# Editing a small binder against a helix-turn-helix regulator, one residue at a time

The target is a helix-turn-helix transcriptional regulator from Nocardiaceae, possibly one domain of the full protein.

Target sequence: MSRPVRSAVQYLERNAGTRPTLTGAAAEAHLSPSRLTHLFTQEVGIPFRRYGLWVRLRAVAEHVAAGSDLTRAAVAAGFSDSAHLSRVFKRNFGLTPSALLGMTVDSDAWPTGGPTGADPA

Starting binder, 88 residues: MARLLRRVIRELLRAFRRARSSGGSSRRSRRRLFKYLLIIIIFLGKQVAYPLNRDDDDDDELLELFQLEKELWELMKKIFREIARQAR

The predicted pose of the binder on its target:
Amino acid sequence: MSRPVRSAVQYLERNAGTRPTLTGAAAEAHLSPSRLTHLFTQEVGIPFRRYGLWVRLRAVAEHVAAGSDLTRAAVAAGFSDSAHLSRVFKRNFGLTPSALLGMTVDSDAWPTGGPTGADPA
Amino acid sequence: MARLLRRVIRELLRAFRRARSSGGSSRRSRRRLFKYLLIIIIFLGKQVAYPLNRDDDDDDELLELFQLEKELWELMKKIFREIARQAR
């Protein structure tokens, strides 16, 4: 894996909660944004934007597992709000995170109980 | 460590296929699949951090971990879309 692509992966992993950008990653890698996206897909096997989304969704999962509600988890993971998380999640998985949690983690959920701060979106 | 994760992801896929074959999933079955999926997602993220921050010849481990992330993403799509369909 080339050093610029490794730098871009590190950038995404380091900056999940601070809204990393293709432009920022490209600057740190000393590449144009277009060049970075091509190399990233070629070497990582996952498109840059998809990898960034994956990192943010892992962060949401970590916060929910630690007892945060979806609103706090979304912001902590770098989404603008819980509605933004819900739209992106539904586009990719066919349901909102709130609906998923309601169907999977209601009574025998993690010790932190259900997130009762309902997602307004 | 990637080998262990690959085995665990395969077991999750087998469990999902078994649940579909029996004509639908119960709430208990959905809860179990989701719990394992969360554990795998979180653990995989922890396994990426170590080789990513080393400046050595451990690219093979990273590339295998990226392949596992890609496979897990596709499995998430299958599981969550099936759960969504069952909610209808």
């Amino acid at each position: 894996m080339s050093r610029p692509v490794r730098s871009a992966v590190q950038y995404l992993e380091r900056n999940a909660g601070t809204r990393p950008t293709l432009t920022g990653a490209a600057a740190e890698a000393h590449l144009s944004p277009s060049r970075l996206t091509h190399l990233f897909t070629q070497e990582v096997g996952i498109p840059f934007r998809r990898y960034g989304l994956w990192v943010r969704l892992r962060a949401v999962a970590e916060h929910v597992a630690a007892g945060s509600d979806l609103t706090r988890a979304a912001v902590a993971a770098g989404f603008s709000d819980s509605a933004h998380l819900s739209r992106v999640f539904k586009r990719n998985f066919g349901l909102t995170p709130s609906a998923l949690l309601g169907m999977t983690v209601d009574s025998d959920a993690w010790p932190t109980g259900g997130p009762t701060g309902a997602d307004p979106a | 460590m990637a080998r262990l994760l690959r085995r665990v992801i395969r077991e999750l896929l087998r469990a999902f296929r078994r649940a579909r074959s029996s004509g639908g999933s119960s709430r208990r079955s959905r809860r179990r699949l989701f719990k394992y999926l969360l554990i795998i997602i979180i653990f995989l993220g922890k396994q990426v951090a170590y080789p990513l921050n080393r400046d050595d010849d451990d690219d093979d481990e990273l590339l295998e971990l990226f392949q596992l992330e890609k496979e897990l993403w596709e499995l998430m799509k299958k599981i969550f879309r099936e759960i969504a369909r069952q909610a209808r």

Every structure and every outcome below is a prediction model's view of the interface; none of it was measured in a lab.

## Trial 1: I41->M

Is the I41->M variant predicted to be a stronger binder than the starting design? I41 sits on the binder's second helix, where it packs against W54 and R58 of the target. The replacement swaps a branched greasy side chain for a longer, more flexible one.

Result: Yes, stronger, by the prediction. M41 keeps W54 and R58 and adds the target's L57, while the binder's L38 loses its contact with A61. The likely reason is that methionine's extra length lets it cover more of this mostly greasy patch. M41 is carried forward in the best design so far.

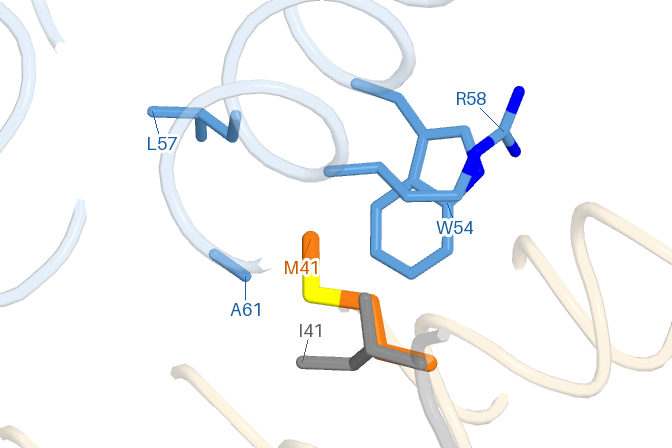
Close-up of I41->M, with the old side chain in gray, the new one in orange and target residues W54, L57, R58 and A61 in blue. The close-ups each come from a single predicted structure, whose polar contacts are dashed; the discussion ignores those that don't recur across predictions.

## Trial 2: F66->W

For binding to the target, is the F66->W variant a predicted upgrade or a downgrade? F66 is on the binder's third helix, surrounded by M1, V9, V44 and Y51 of the target. Tryptophan is also aromatic, but larger.

Result: A downgrade, and a large one, in the prediction. The model no longer places the complex with confidence, so W66 has no contacts worth reading. Perhaps the space that holds phenylalanine has no room for a bigger ring system. The best design so far keeps F66.

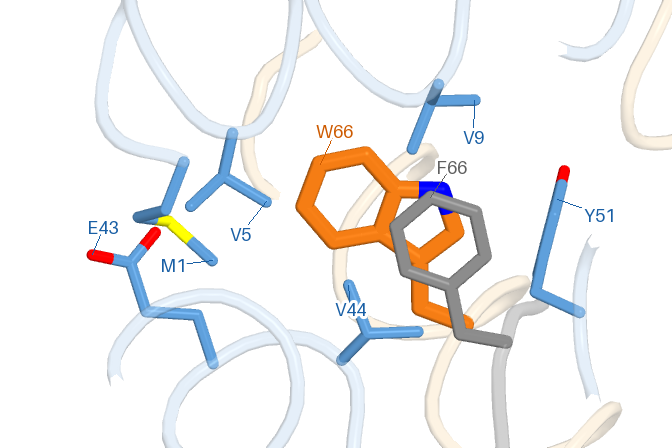
Close-up of F66->W, with target residues M1, V5, V9, E43, V44 and Y51 drawn.

## Trial 3: E69->L

Say we engineered E69->L into the binder. Gain, loss, or no real change in predicted binding? E69, on the third helix, forms a salt bridge with the target's R58, hydrogen-bonds to Y51 and W54, and packs against W54. It also lies close to E13, a target residue of the same charge.

Result: Loss, predicted to be large. No trustworthy placement comes back for L69. Leucine has no charge to offer R58 and cannot make the hydrogen bonds, which may matter here, but without a reliable pose the contacts cannot settle the cause. E69 stays.

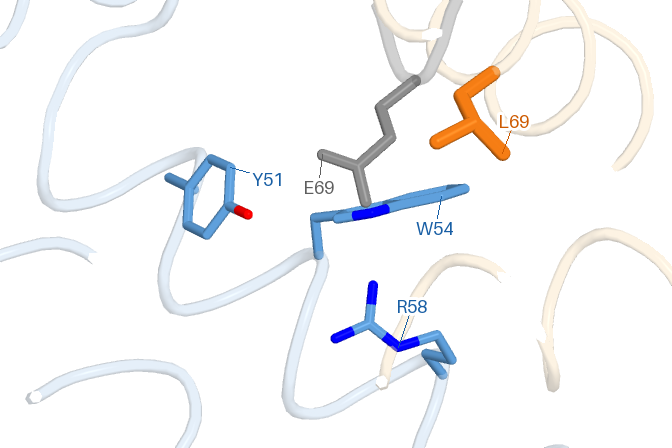
Close-up of E69->L, the variant laid onto the earlier design's pose, with target residues Y51, W54 and R58 drawn.

## Trial 4: I42->L

Say whether I42->L hurts or helps the binder's predicted binding to the target. I42 neighbors position 41 on the second helix and packs against A61 and E62 of the target. Leucine has the same size and greasiness, with a different branching.

Result: Neither; the two designs are predicted to be about equal. L42 holds the same two target residues. Elsewhere, the binder's R27 loses a hydrogen bond to the backbone of the target's G102, with no visible cost. The likely reason for the tie is simply how alike the two side chains are. The best design so far is unchanged.

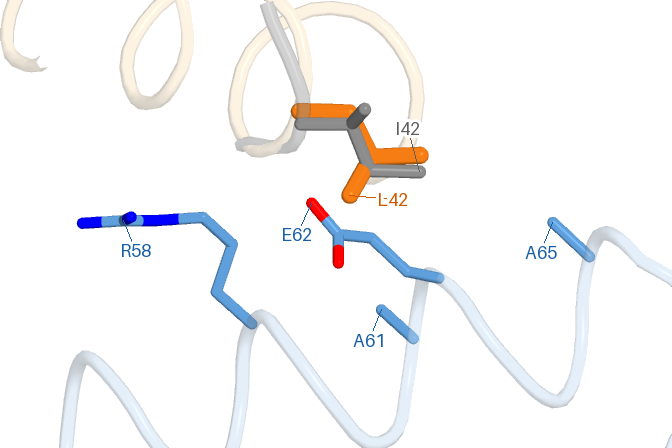
Close-up of I42->L, with target residues R58, A61, E62 and A65 drawn.

## Trial 5: N53->S

Gain, loss or no change in predicted binding from N53->S? N53 is at the end of the second helix and only grazes the target's Q10. Serine is polar too, but shorter.

Result: No change, by the prediction. S53 makes no lasting contact with the target, and R27 again loses its hydrogen bond to the backbone of G102. A side chain that contributed so little probably leaves little to lose. N53 stays.

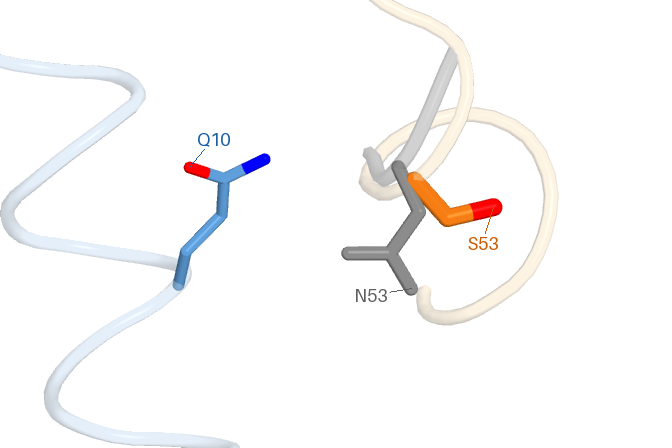
Close-up of N53->S, with target residue Q10 drawn.

## Trial 6: F34->Q

Is the F34->Q variant predicted to be a stronger binder than the best design so far? F34 is on the second helix, packed against L100, L101, T104, V105 and W110 of the target. Glutamine replaces its ring with a flexible polar chain.

Result: No, weaker, and by a wide margin in the prediction. The model loses confidence in the complex, so there is no dependable contact to report for Q34. A polar side chain is probably a poor match for such greasy surroundings. F34 remains in place.

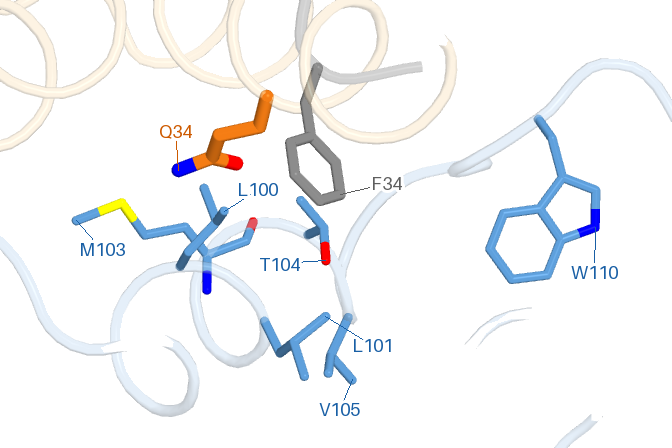
Close-up of F34->Q, with target residues L100, L101, M103, T104, V105 and W110 drawn.

## Trial 7: D56->E

For binding to the target, is the D56->E variant a predicted upgrade or a downgrade? D56 lies in the loop between the binder's second and third helices, at the fringe of the target's R6. Glutamate keeps the negative charge and is slightly longer.

Result: Neither; a sideways move, as predicted. E56 stays at the fringe of R6, just as D56 did. With the charge kept and the contact so slight, little would be expected to change. The best design so far keeps D56.

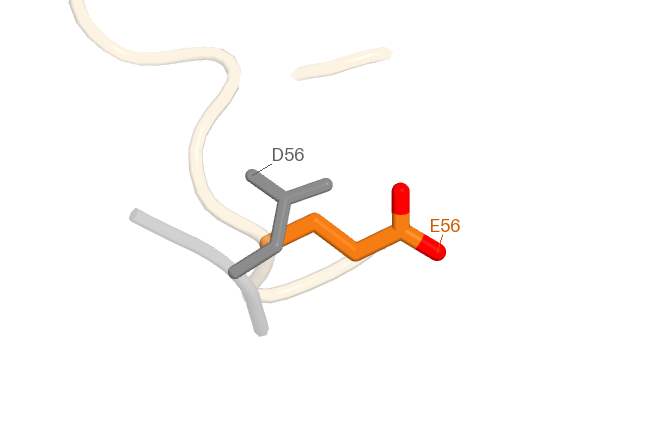
Close-up of D56->E, with no target residue near enough to be drawn.

## Trial 8: F34->K

Say we engineered F34->K into the binder. Gain, loss, or no real change in predicted binding? This returns to the second-helix position that packs against the target's L100, L101, T104, V105 and W110, now with a long, positively charged side chain.

Result: Loss, again predicted to be large. K34 has no reliable placement. Burying a charge among greasy residues is usually costly, and that is the likely problem. Like glutamine, lysine gives up the greasy character of F34, which stays.

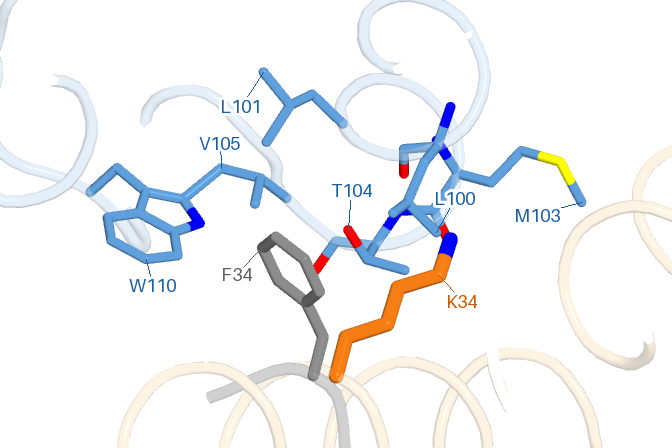
Close-up of F34->K, the variant laid onto the earlier design's pose, with target residues L100, L101, M103, T104, V105 and W110 drawn.

## Trial 9: L62->V

Say whether L62->V hurts or helps the binder's predicted binding to the target. L62 is near the start of the third helix and packs against the target's M1. Valine is greasy as well, but shorter.

Result: Hurts, according to the prediction. V62 only skims M1. Other contacts go too: L52 loses its backbone hydrogen bond to R6 and its packing on E13, and E74 loses a salt bridge with R50. Valine's smaller size probably explains the weaker hold on M1; how much the other losses matter is unclear. L62 stays.

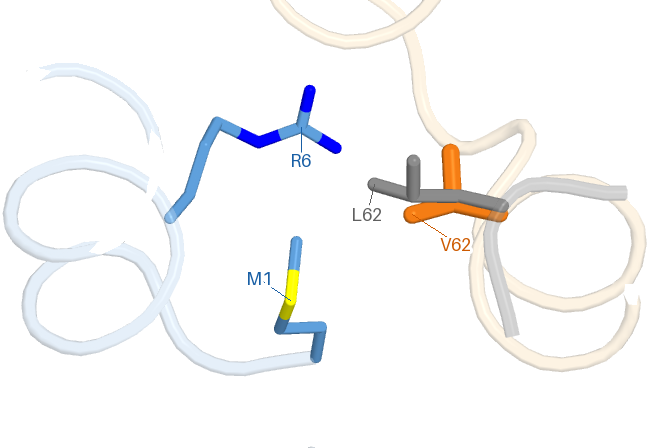
Close-up of L62->V, with target residues M1 and R6 drawn.

## Trial 10: E69->A

Gain, loss or no change in predicted binding from E69->A? In the best design so far, E69 pairs with the target's R58, hydrogen-bonds to Y51 and W54, and packs on W54, with E13 close by. Alanine strips the side chain back to a single carbon.

Result: Loss, and a large one in the prediction. The complex is not placed confidently, so A69 cannot be assigned contacts. Alanine lacks both the charge and the bulk of glutamate, and either lack could contribute. E69 is kept.

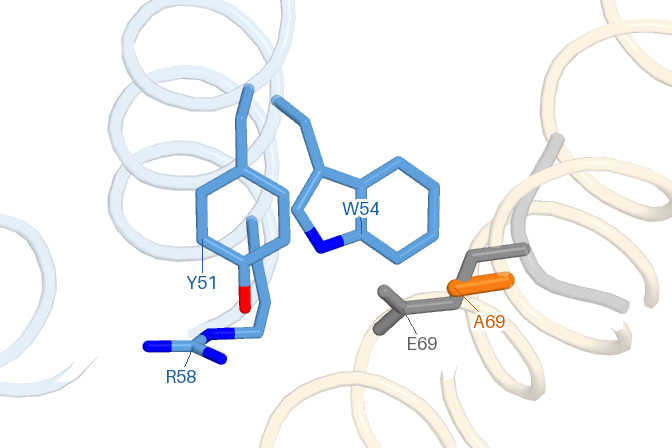
Close-up of E69->A, with target residues Y51, W54 and R58 drawn.

## Trial 11: I42->Y

Is the I42->Y variant predicted to be a stronger binder than the best design so far? I42 packs on the target's A61 and E62. Tyrosine brings a large ring with a polar tip.

Result: No, weaker, by the prediction. Y42 keeps E62 but lets go of A61. The binder's L38 picks up A61 and F80 reaches L95, yet R30 loses its hydrogen bond to the backbone of M103, and R31 loses both its salt bridge with D106 and its packing on T104. Tyrosine's bulk may be what disturbs this side of the interface. I42 stays.

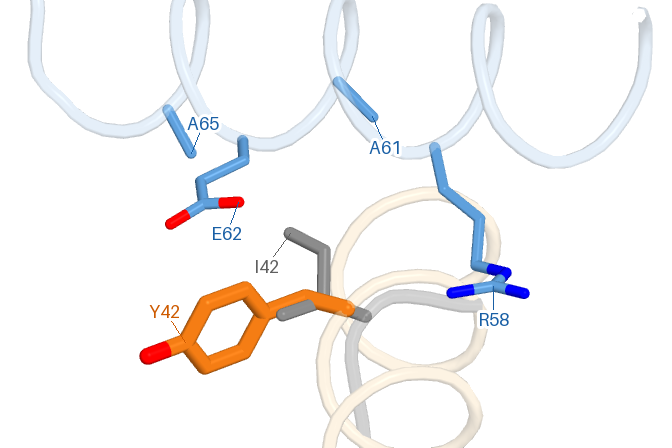
Close-up of I42->Y, with target residues R58, A61, E62 and A65 drawn.

## Trial 12: R30->V

For binding to the target, is the R30->V variant a predicted upgrade or a downgrade? R30, on the second helix, uses its side chain to hydrogen-bond to the backbone of the target's M103. Valine is short, greasy and uncharged.

Result: A downgrade, with a large predicted loss. V30 has no steady contact with the target, and the whole pose shifts. A49, L62 and K70 find new packing on E13, R6 and W54, while R27 loses its bond to the backbone of G102, R31 its salt bridge with D106, and F34 its packing on L101. Valine's side chain cannot hydrogen-bond, so the lost link to M103 is a plausible cause. R30 is retained.

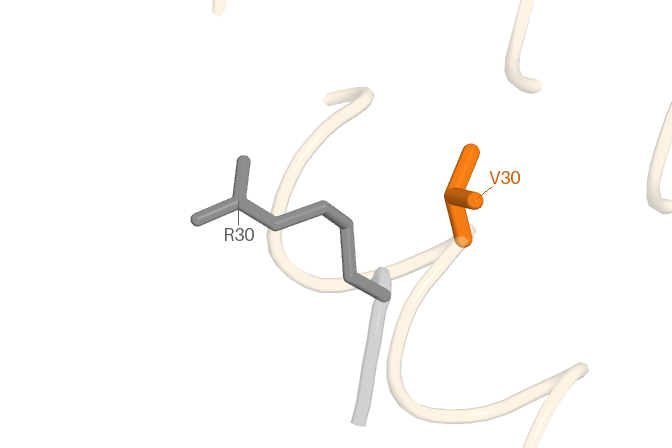
Close-up of R30->V, the old binder laid onto the new pose, with no target residue near enough to be drawn.

## Trial 13: G45->Y

Say we engineered G45->Y into the binder. Gain, loss, or no real change in predicted binding? The binder's G45 is on the second helix and, having no side chain, does little more than brush the target's R58. Tyrosine puts a large ring there.

Result: Loss, predicted to be large, even though Y45 packs on R58. L38 and M41 also gain A61, and F80 gains L95. Against that, R31 loses its salt bridge with D106, and K70 loses a hydrogen bond to the backbone of the target's own G45. The likely reason is bulk where the design had none. The binder's glycine stays.

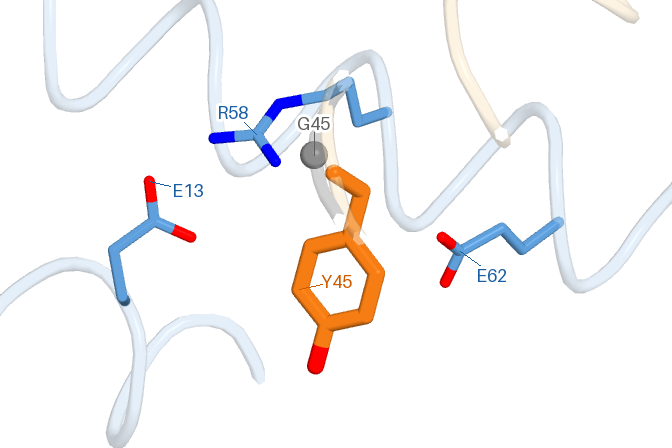
Close-up of G45->Y, with target residues E13, R58 and E62 drawn.

## Trial 14: E69->M

Say whether E69->M hurts or helps the binder's predicted binding to the target. E69 is the residue that pairs with R58, hydrogen-bonds to Y51 and W54, packs on W54 and sits near E13. Methionine is uncharged but similar in length.

Result: Neither; the prediction is about level. M69 packs on I46, Y51 and W54, giving up the salt bridge and hydrogen bonds. M41 loses L57, and E74 loses its salt bridge with R50. New greasy packing may compensate for the lost polar contacts, though the contacts do not show why leucine fares so much worse. The best design so far keeps E69.

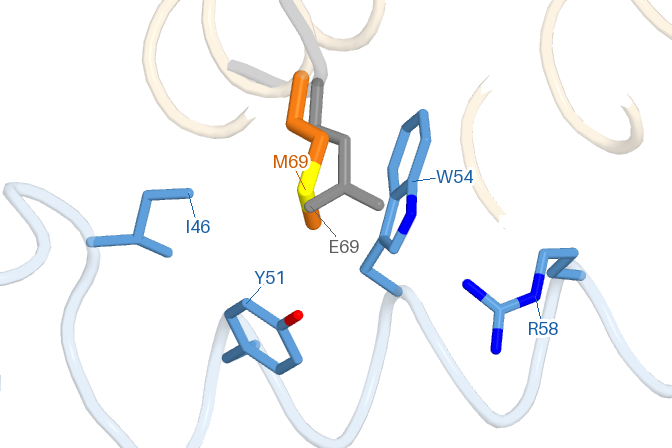
Close-up of E69->M, with target residues I46, Y51, W54 and R58 drawn.

## Trial 15: W73->F

Gain, loss or no change in predicted binding from W73->F? W73, on the third helix, packs against R50, L53, W54, L57, N92 and F93 of the target. Phenylalanine is a smaller aromatic.

Result: No change, by the prediction. F73 keeps R50, W54 and F93 and drops the rest. Elsewhere, D56 gains a backbone hydrogen bond to R6, and A84 packs on G94. Staying aromatic may be enough at this position. W73 stays.

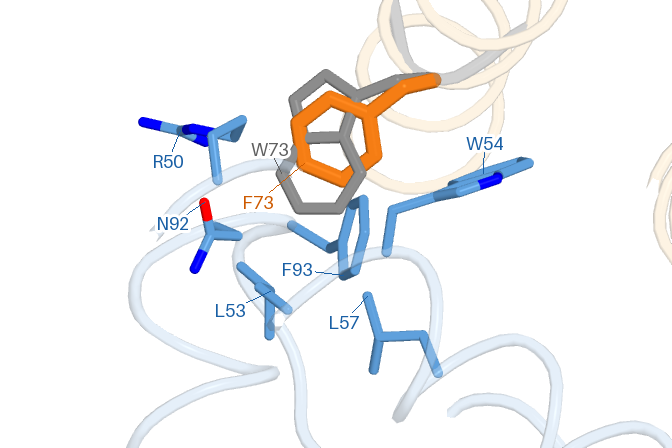
Close-up of W73->F, with target residues R50, L53, W54, L57, N92 and F93 drawn.

## Trial 16: G45->E

Is the G45->E variant predicted to be a stronger binder than the best design so far? The binder's G45 only brushes R58, and glutamate offers that arginine an opposite charge.

Result: No, weaker, by a large predicted margin. E45 has no reliable placement, so any pairing with R58 cannot be confirmed. As with tyrosine, a sizeable side chain replaces none at all, and that may outweigh a favorable charge. The glycine stays.

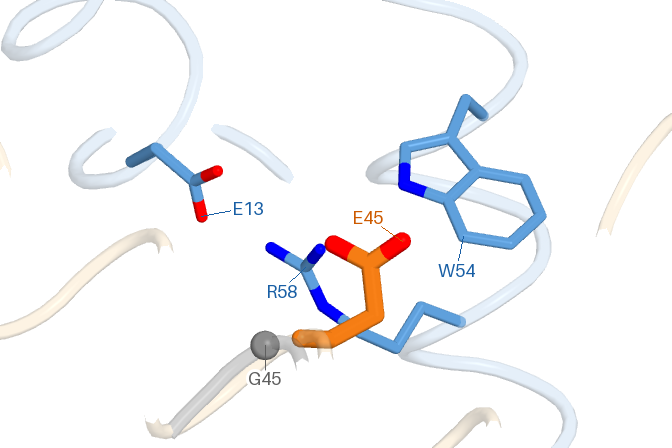
Close-up of G45->E, the variant laid onto the earlier design's pose, with target residues E13, W54 and R58 drawn.

## Trial 17: F66->V

For binding to the target, is the F66->V variant a predicted upgrade or a downgrade? F66 packs against M1, V9, V44 and Y51. Valine is still greasy, but much smaller and not aromatic.

Result: A downgrade, with a large predicted loss. V66 makes only glancing contact with V9, V44 and Y51 and none with M1. V48 and A49 gain contacts with Q10 and E13, while R30 loses the backbone of M103, F34 loses L101 and M41 loses L57. Valine is probably too small to fill the space. F66 stays.

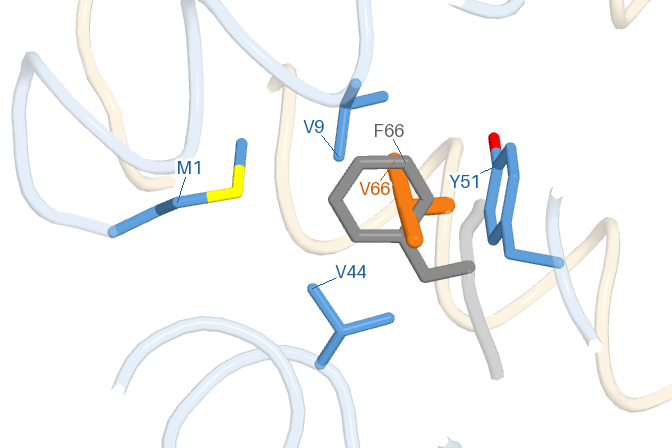
Close-up of F66->V, with target residues M1, V9, V44 and Y51 drawn.

## Trial 18: F66->N

Say we engineered F66->N into the binder. Gain, loss, or no real change in predicted binding? The same phenylalanine, packed among M1, V9, V44 and Y51, now gives way to a small polar side chain.

Result: Loss, and a large one in the prediction. The model offers no dependable pose for N66. Asparagine is both smaller and more polar than phenylalanine, a likely mismatch for this greasy site. F66 is kept.

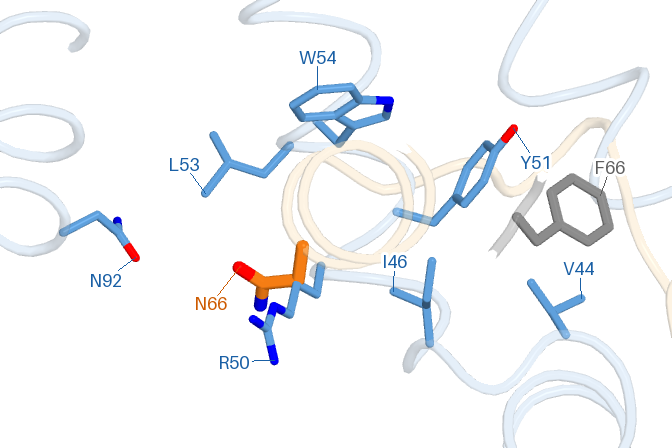
Close-up of F66->N, the variant laid onto the earlier design's pose, with target residues V44, I46, R50, Y51, L53, W54 and N92 drawn.

## Trial 19: F34->L

Say whether F34->L hurts or helps the binder's predicted binding to the target. F34 packs on L100, L101, T104, V105 and W110. Leucine is smaller and not aromatic, but still greasy.

Result: Helps, by the prediction. L34 holds L100, T104 and W110 and gives up L101 and V105. Around it, R27 now packs on T104, R30 on M103 and A84 on G94. Leucine keeps the greasy character this site seems to need, and its smaller size may let neighbors settle closer. L34 joins M41 in the best design so far.

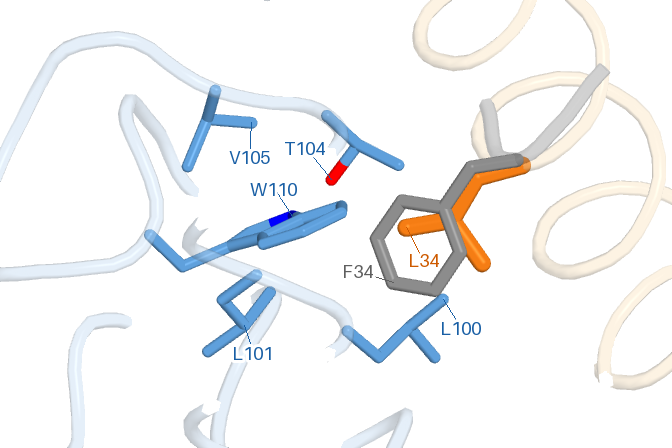
Close-up of F34->L, with target residues L100, L101, T104, V105 and W110 drawn.

## The final design

The best design overall carries I41->M/F34->L, and it is predicted to bind better than the starting binder.

Final binder: MARLLRRVIRELLRAFRRARSSGGSSRRSRRRLLKYLLIIMIFLGKQVAYPLNRDDDDDDELLELFQLEKELWELMKKIFREIARQAR

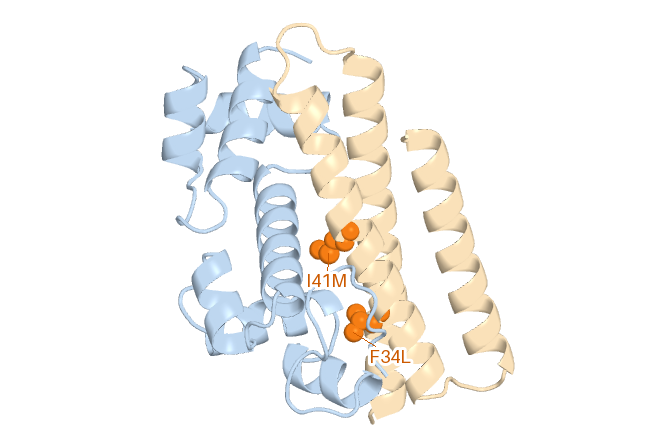
The whole final complex, with the target in pale blue, the binder in pale orange and the side chains that differ from the start as orange spheres.

## What this target wants from a binder

The predictions favor a binder that presents greasy side chains of the right size, backed by a few well-placed polar ones.

Position 66 is the most demanding greasy site tested. Facing M1, V9, V44 and Y51, it favors phenylalanine; larger, smaller and polar replacements all fall far behind. Position 34, facing L100, T104 and W110, wants a greasy side chain, with leucine ahead of phenylalanine and both glutamine and lysine to be avoided. At 41, methionine is favored over isoleucine against W54, L57 and R58.

Position 42 accepts isoleucine or leucine beside E62, but not tyrosine. Position 62 favors leucine over the shorter valine against M1. Position 73 seems content with either tryptophan or phenylalanine against R50, W54 and F93.

Among polar positions, R30 is worth keeping for its hydrogen bond to the backbone of M103, though valine is the only alternative tried. E69 is subtler: glutamate and methionine come out level, while leucine and alanine are far worse, so neither charge nor greasiness alone explains the site. The binder's G45 is best left as glycine, since both larger side chains tried there are costly. N53 and D56, at the margins, tolerate the similar replacements tried.

Other residues, such as L52, D59, F80 and R81, also make contacts in the final model, but no trial changes them, so their importance remains open.